# A nanobody against a Campylobacter cupin domain

How do you hold on to a surface made largely of charged side chains and strand backbone? That was the chemical problem at this site on a cupin domain-containing protein from Campylobacter. Acids and lysines lay close together, and any polar group that a binder covered would need a new partner in exchange for the water it lost. Every structure and binding effect described here was computed, and none was measured.

The target sequence: MEVGVKEYQKGDYEQKHHHKITTEITLIVRGRVKMNGVEYQKGDIIVIEPNEASDFEALEDTISVVVKMPCVLDDKYLGEAK

The starting nanobody: EVQLVESGGGLVQPGGSLRLSCAASGYDVSKYTTGWYRQAPGKGREFVAAIHTDGSTRYADSVKGRFTISRDNSKNTVYLQMNSLRAEDTAVYYCAAIDDGSFNDKYWGQGTQVTVSS

Predicted starting complex, target first:
Amino acid sequence: MEVGVKEYQKGDYEQKHHHKITTEITLIVRGRVKMNGVEYQKGDIIVIEPNEASDFEALEDTISVVVKMPCVLDDKYLGEAK
Amino acid sequence: EVQLVESGGGLVQPGGSLRLSCAASGYDVSKYTTGWYRQAPGKGREFVAAIHTDGSTRYADSVKGRFTISRDNSKNTVYLQMNSLRAEDTAVYYCAAIDDGSFNDKYWGQGTQVTVSS
Repeated sequence: MEVGVKEYQKGDYEQKHHHKITTEITLIVRGRVKMNGVEYQKGDIIVIEPNEASDFEALEDTISVVVKMPCVLDDKYLGEAK
Repeated sequence: EVQLVESGGGLVQPGGSLRLSCAASGYDVSKYTTGWYRQAPGKGREFVAAIHTDGSTRYADSVKGRFTISRDNSKNTVYLQMNSLRAEDTAVYYCAAIDDGSFNDKYWGQGTQVTVSS
């Protein structure tokens, strides 16, 4: 399991990507974001399962905690899963 | 060992133009997203423009149609062409390399001052 903290400025965007093995859990600690067209705010938890694609746009200055289970090196792929 | 050096800032009249450069070393600009950010006195850093690895670009609404980000891979350099400058564009401009694979995903330059004054 891997846990990290990410800091974003308003307007930052992560292109759509997916994982093949890892479940990615994102907690919004501060700010507002849009993921896959849906807005989230402080206290929200977003779960992205393997082969599920997601993007990320910071609508405000944002802090998130990201949990990856299991921790797998080089398991991030741009775009939709095929 | 990632280093970013901004240049090209200065004093310019409203309506004028400036071209900022972000010279990179320690990484290949074609393999990272590079962004321009700015910080006016008393404010936080705000997003201005980005160029992604696939060449796609993104702009803040306040600069669309006036600013253009570009990349020259042979010089390992990213540019910000700023046209039709306004007083509200006055800020320190920073470039950042964005490592999409890590939780500490920005490497910052030291900044270059842009002042738009009549």

Residues are numbered sequentially along each chain, without an antibody numbering scheme.

In the starting model, the binder's framework residues Tyr37 and Phe47 lay against target Gln9, Gly11 and Asp12. Its CDR2 loop met target Tyr13, Gln15 and Glu57, while CDR3 reached the strand beginning at target Glu2. Each variant was compared with the parent sequence, meaning the best design up to that point.

## CDR3 and its neighbours

We begin with binder Ile98 to Arg, in CDR3, where the isoleucine had no lasting contact with the target. Grafting this substitution onto the starting design improved its predicted grip. The arginine hydrogen-bonded to the backbone of target Tyr13, and nearby loop residues gained bonds to target Lys6, Lys68 and Lys76. A long hydrogen-bond donor probably reached a partner that isoleucine could not use. This variant became the parent sequence.

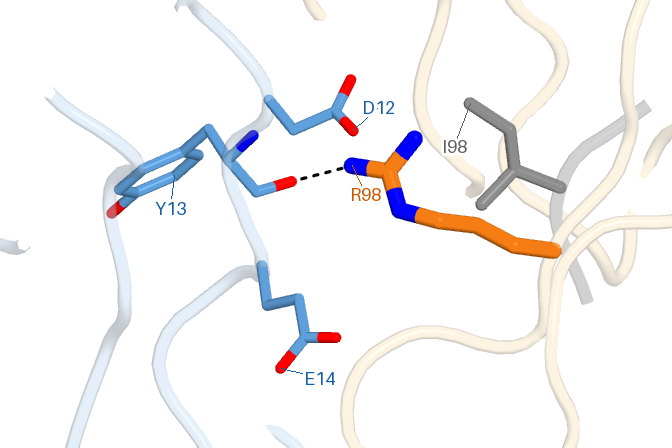
Ile98 to Arg, with the old side chain gray, the new one orange, and target Asp12, Tyr13 and Glu14 blue. In every panel, a dashed line is a polar contact in that particular model; only those that persist from model to model count as bonds in the text.

The next variant combined binder Thr53 to Val in CDR2 with Asp105 to Glu in CDR3. The threonine had grazed target Gln15 and Leu78, and the aspartate had sat near the like charge of target Glu7. Predicted binding deteriorated. Val53 only brushed Gln15, Glu105 found no stable partner, and binder Lys106 lost its hydrogen bond to the Glu7 backbone. That loss may have mattered, but neither substitution was tested alone.

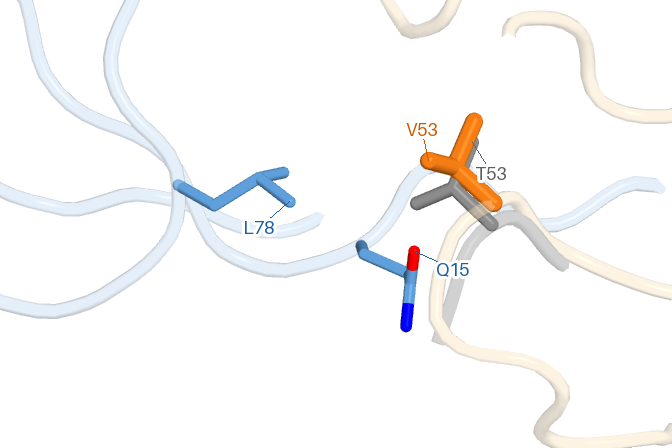
Thr53 to Val, shown with target Gln15 and Leu78.

Then came binder Asp100 to Asn with Phe103 to Thr, both in CDR3. Asp100 had rested against target Glu14 and bonded through its backbone to Lys76, while Phe103 had covered target Glu2, Val3, Gly4 and Lys68. The predicted outcome was a loss of affinity. Asn100 scarcely reached Lys76, Thr103 only skimmed Val5 and Lys6, and binder Asp99 lost its salt bridge to Lys76. Removing the broad ring, the charge, or both could have been responsible.

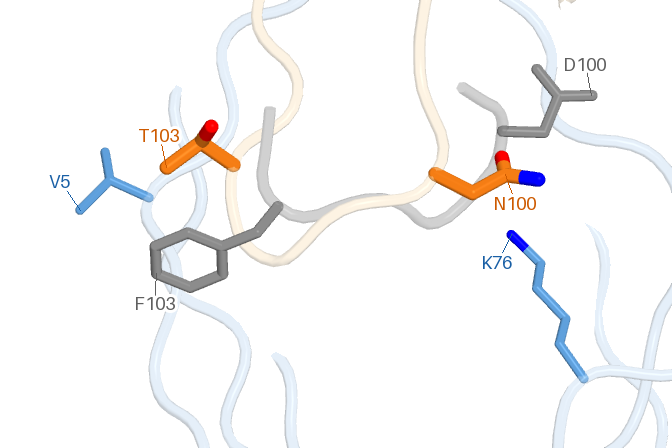
Phe103 to Thr and Asp100 to Asn near target Val5 and Lys76, with the old binder overlaid on the new pose.

## CDR2 at the target's Tyr13 and Gln15

Binder Asp54 hydrogen-bonded to target Gln15. Once Asp54 to Asn was introduced, the nanobody became a weaker binder in the model. The asparagine kept that bond, yet CDR3 lost links to target Lys6, Lys68 and Lys76. The local contacts did not explain this distant change.

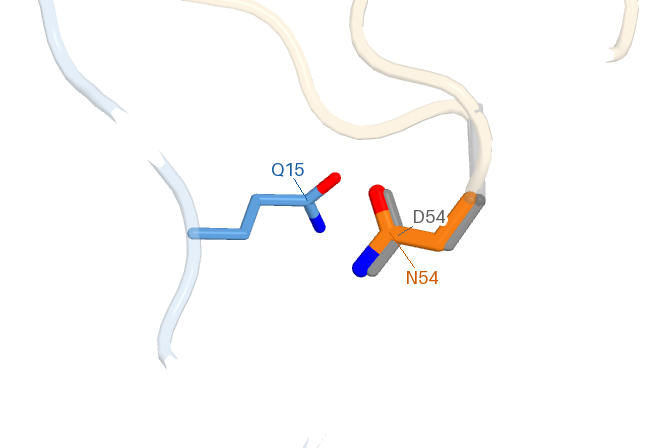
Asp54 to Asn beside target Gln15.

Next was binder His52 to Phe, where the histidine lay against target Tyr13 and Gln15. Here the substitution raised predicted binding. Phenylalanine kept the same neighbours and binder Ser56 gained a hydrogen bond to Gln15, although CDR3 gave up bonds to target Lys68 and Lys76. A less polar ring plausibly packed here at a smaller cost in lost hydration. Phe52 joined Arg98 in the parent sequence.

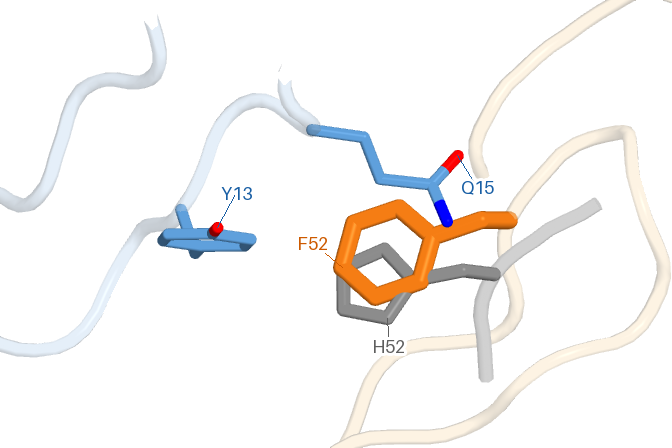
His52 to Phe against target Tyr13 and Gln15.

## Around the target's Asp12, and across to CDR1 and CDR2

Binder Lys106, in CDR3, formed a salt bridge with target Asp12 and hydrogen bonds with Gln9 and the Glu7 backbone. Grafting Lys106 to Leu onto the parent sequence greatly loosened its predicted grip. No reliable pose emerged, so new contacts could not be read. Leucine offers neither charge nor a side-chain donor, and presumably left those polar groups unsatisfied.

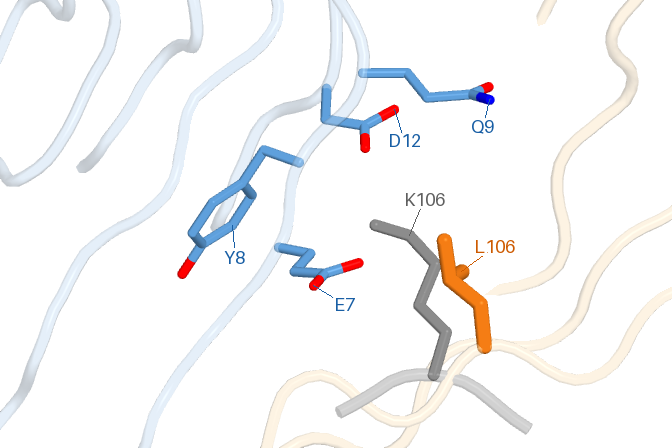
Lys106 to Leu, shown with target Glu7, Tyr8, Gln9 and Asp12.

Back in CDR2, binder Ser56 hydrogen-bonded to target Gln15. After Ser56 to Thr, computed binding remained comparable. Threonine preserved the hydroxyl and the bond, and its extra methyl apparently added little. The parent sequence kept serine.

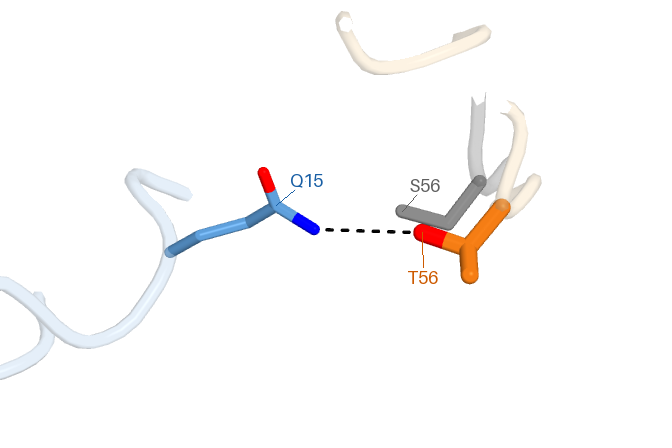
Ser56 to Thr beside target Gln15.

Binder Lys31 to Asp reversed a charge in CDR1, at a residue with no persistent target contact. The prediction was essentially no change in affinity. Aspartate made no contact either, which suggested that this position lay outside the interface. The substitution was not kept.

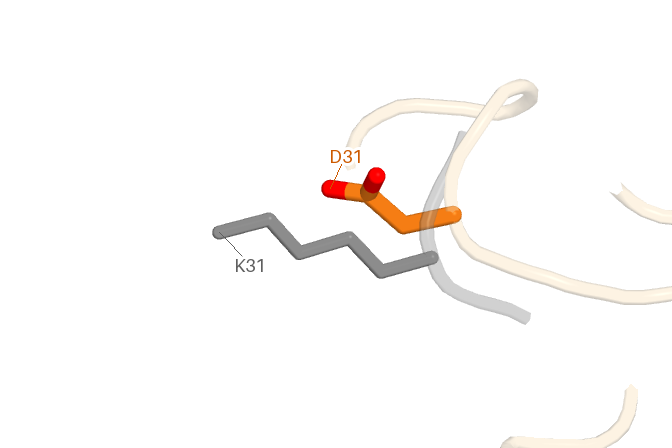
Lys31 to Asp, with no target residue near enough to draw.

Another variant paired binder Phe52 to Leu with Arg98 to Ile. The ring had rested on target Tyr13 and Gln15, and the arginine had bonded to the Tyr13 backbone. With both introduced, the nanobody became a far weaker predicted binder. Leu52 retained the ring's neighbours, but Ile98 made no lasting contact. Binder Asp54 and Ser56 lost their bonds to Gln15, though Thr53 gained one. Undoing the arginine's earlier benefit probably contributed, while leucine's share could not be separated.

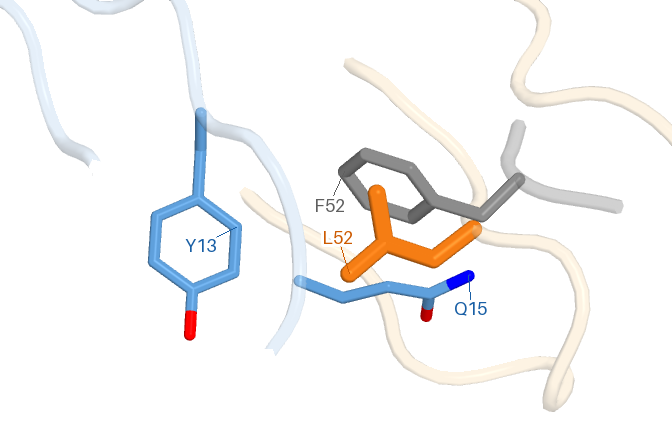
Phe52 to Leu against target Tyr13 and Gln15.

Binder Phe52 to Arg then replaced that same ring, on target Tyr13 and Gln15, with a flexible cation. Here the substitution sharply lowered predicted binding, and the model settled on no trustworthy pose. The likely reason was that a charged group is costly to bury where a neutral ring had fitted.

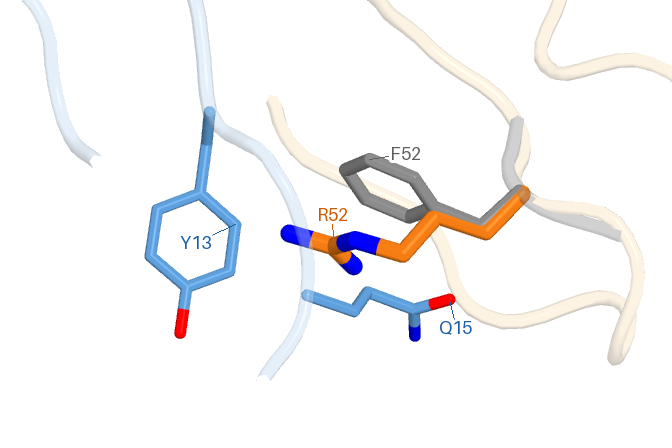
Phe52 to Arg near target Tyr13 and Gln15, with the variant overlaid on the earlier design's pose.

## CDR3 along the target's first strand

Binder Ser102 to Pro came together with Lys106 to Arg. The serine had only grazed target Lys6 and Lys68, while the lysine held target Glu7, Gln9 and Asp12. Grafting this pair onto the parent sequence improved its predicted grip.

Pro102 packed against target Glu2 and made a backbone-to-backbone hydrogen bond with Val5. Arg106 kept the Glu7 bond and the Asp12 salt bridge, but not the Gln9 bond. Binder Asp100 traded its backbone bond to target Lys76 for a salt bridge, and Phe103 settled onto Val5. Proline may have stiffened the loop in a useful shape, though neither substitution could be credited alone. Both were carried forward.

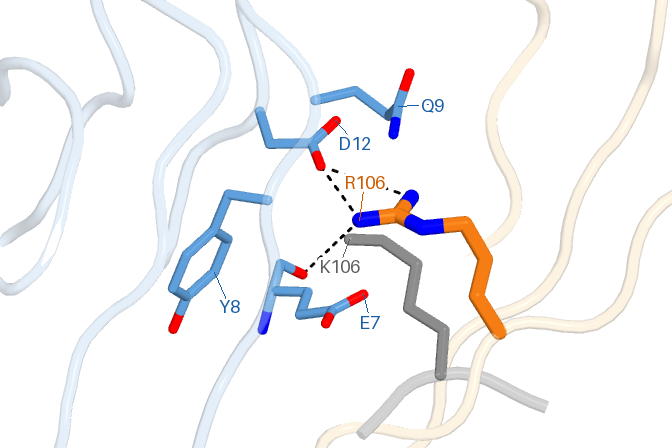
Lys106 to Arg, shown with target Glu7, Tyr8, Gln9 and Asp12.

Next door to the proline, binder Gly101 bonded through its backbone to target Lys6. After Gly101 to Asp, predicted binding deteriorated markedly. That bond disappeared, and the aspartate sat near the like charge of target Glu2. Binder Arg98 also lost a salt bridge to target Glu14, and Phe103 left Val5. The loop may have needed glycine's small size and backbone freedom.

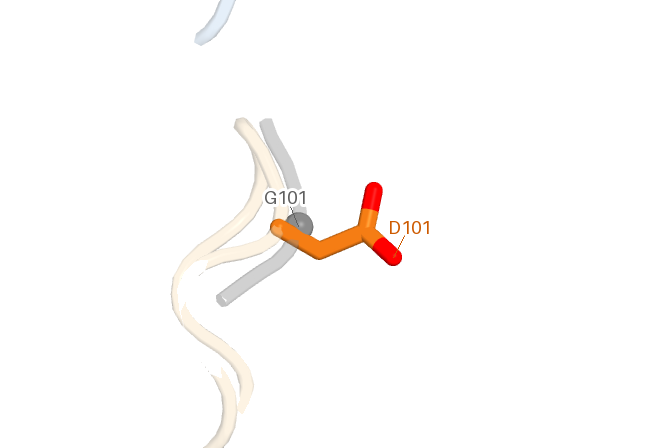
Gly101 to Asp, with no target residue close enough to show.

Binder Arg106 to Tyr replaced the residue that bonded to the target's Glu7 backbone and paired with Asp12. The predicted outcome was a loss of affinity. Tyrosine packed against target Tyr8, Gln9 and Asp12, and hydrogen-bonded to Asp12 and the Gln9 backbone, but the salt bridge and Glu7 bond were gone. Taken with the leucine result, this suggested that positive charge mattered more here than added packing.

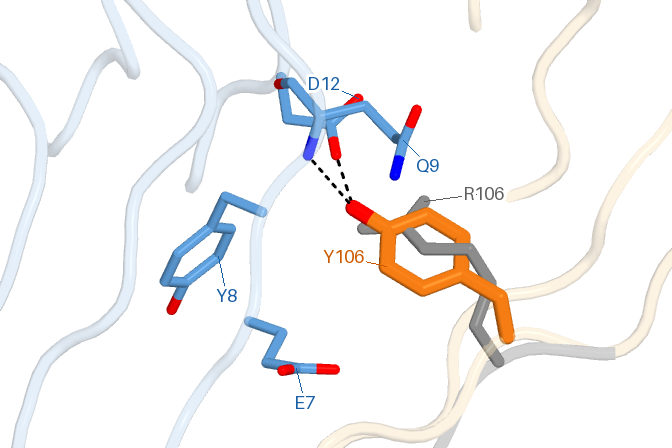
Arg106 to Tyr, shown with target Glu7, Tyr8, Gln9 and Asp12.

## Positions across the binding loops

Binder Asp28 to Thr, in CDR1, was combined with Ser56 to Thr. Asp28 had no stable target contact, and Ser56 bonded to target Gln15. With both introduced, the nanobody was predicted to bind neither more tightly nor more weakly. Thr28 still had no partner and Thr56 kept the bond, so the interface was probably little changed. Neither was retained.

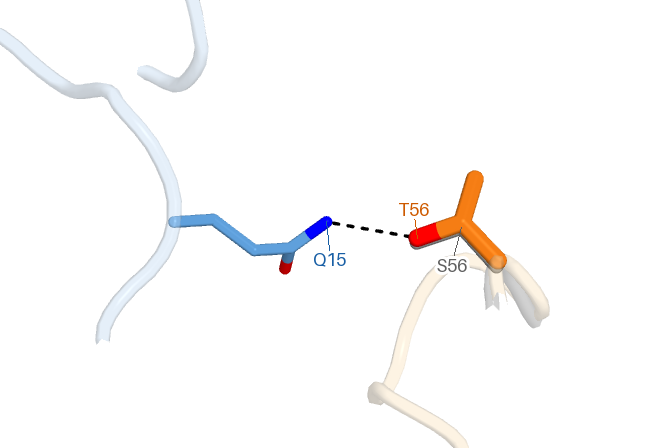
Ser56 to Thr next to target Gln15.

Binder Asp54 to Asn returned in the newer parent sequence, where the aspartate both bonded to target Gln15 and lay against Leu78. Here the substitution kept predicted binding steady, and it was not adopted. Asparagine preserved both interactions. Its earlier penalty therefore seemed to depend on the surrounding sequence.

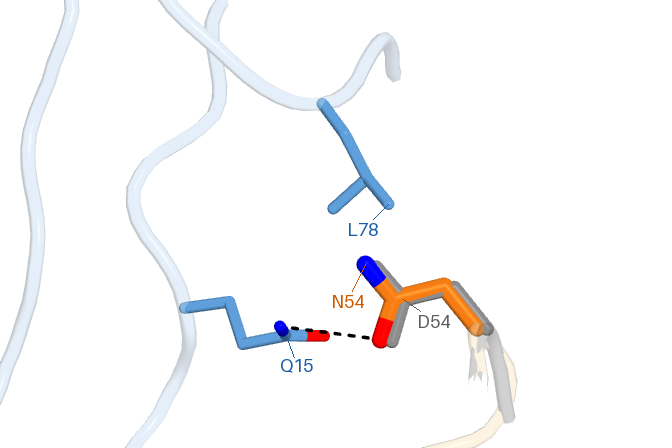
Asp54 to Asn with target Gln15 and Leu78.

Binder Asp28 to Thr was also paired with Gly101 to Asp. Asp28 had no regular partner, while the glycine backbone bonded to target Lys6. Grafting both onto the parent sequence greatly loosened its predicted grip. Thr28 remained out of contact and Asp101 merely brushed Lys6. Binder Asp100 gained a backbone bond to Lys6 but lost its Lys76 salt bridge, and Phe103 again left Val5. Since Gly101 to Asp had done similar harm alone, it was the likely cause.

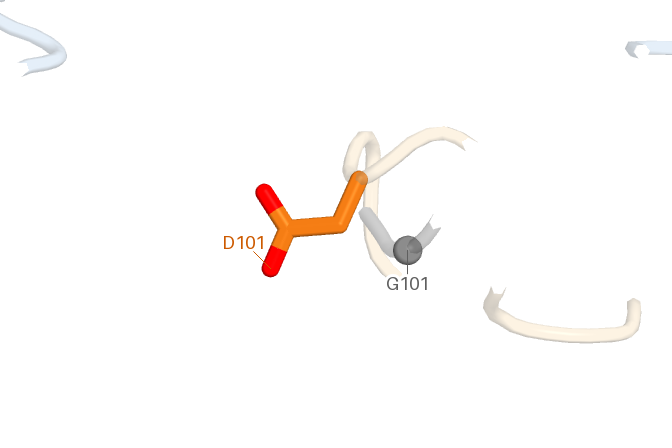
Gly101 to Asp, with no target residue within drawing range.

## What this surface asks of a binder

The best design carried His52 to Phe, Ile98 to Arg, Ser102 to Pro and Lys106 to Arg. It was predicted to bind far better than the starting nanobody, with moderate confidence in the modelled interface.

Its sequence: EVQLVESGGGLVQPGGSLRLSCAASGYDVSKYTTGWYRQAPGKGREFVAAIFTDGSTRYADSVKGRFTISRDNSKNTVYLQMNSLRAEDTAVYYCAARDDGPFNDRYWGQGTQVTVSS

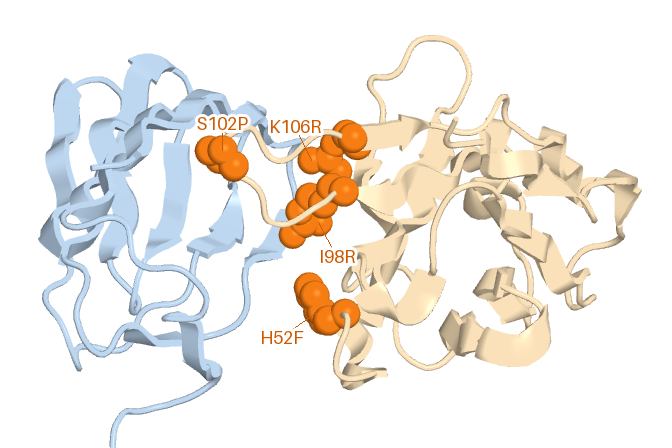
The final complex, with the target pale blue, the binder pale orange, and side chains that differ from the start as orange spheres.

The predictions favored long, positive side chains at binder positions 98 and 106: arginine reaching the target's Tyr13 backbone and Glu14, and lysine or arginine reaching Asp12 and the Glu7 backbone. At binder position 52, they favored a nonpolar aromatic ring against target Tyr13 and Gln15, with small hydrogen-bonding residues at 54 and 56 meeting Gln15.

Along the target's first strand, they favored binder Gly101, accompanied by Pro102 and Phe103, with Asp100 facing target Lys76, although those three companions were changed only in pairs of substitutions. The CDR1 changes that were tried offered no predicted gain. The substitutions to avoid, on these computations, were those that removed the positive charge at 106, put arginine at 52, or replaced the glycine at 101 with an acid.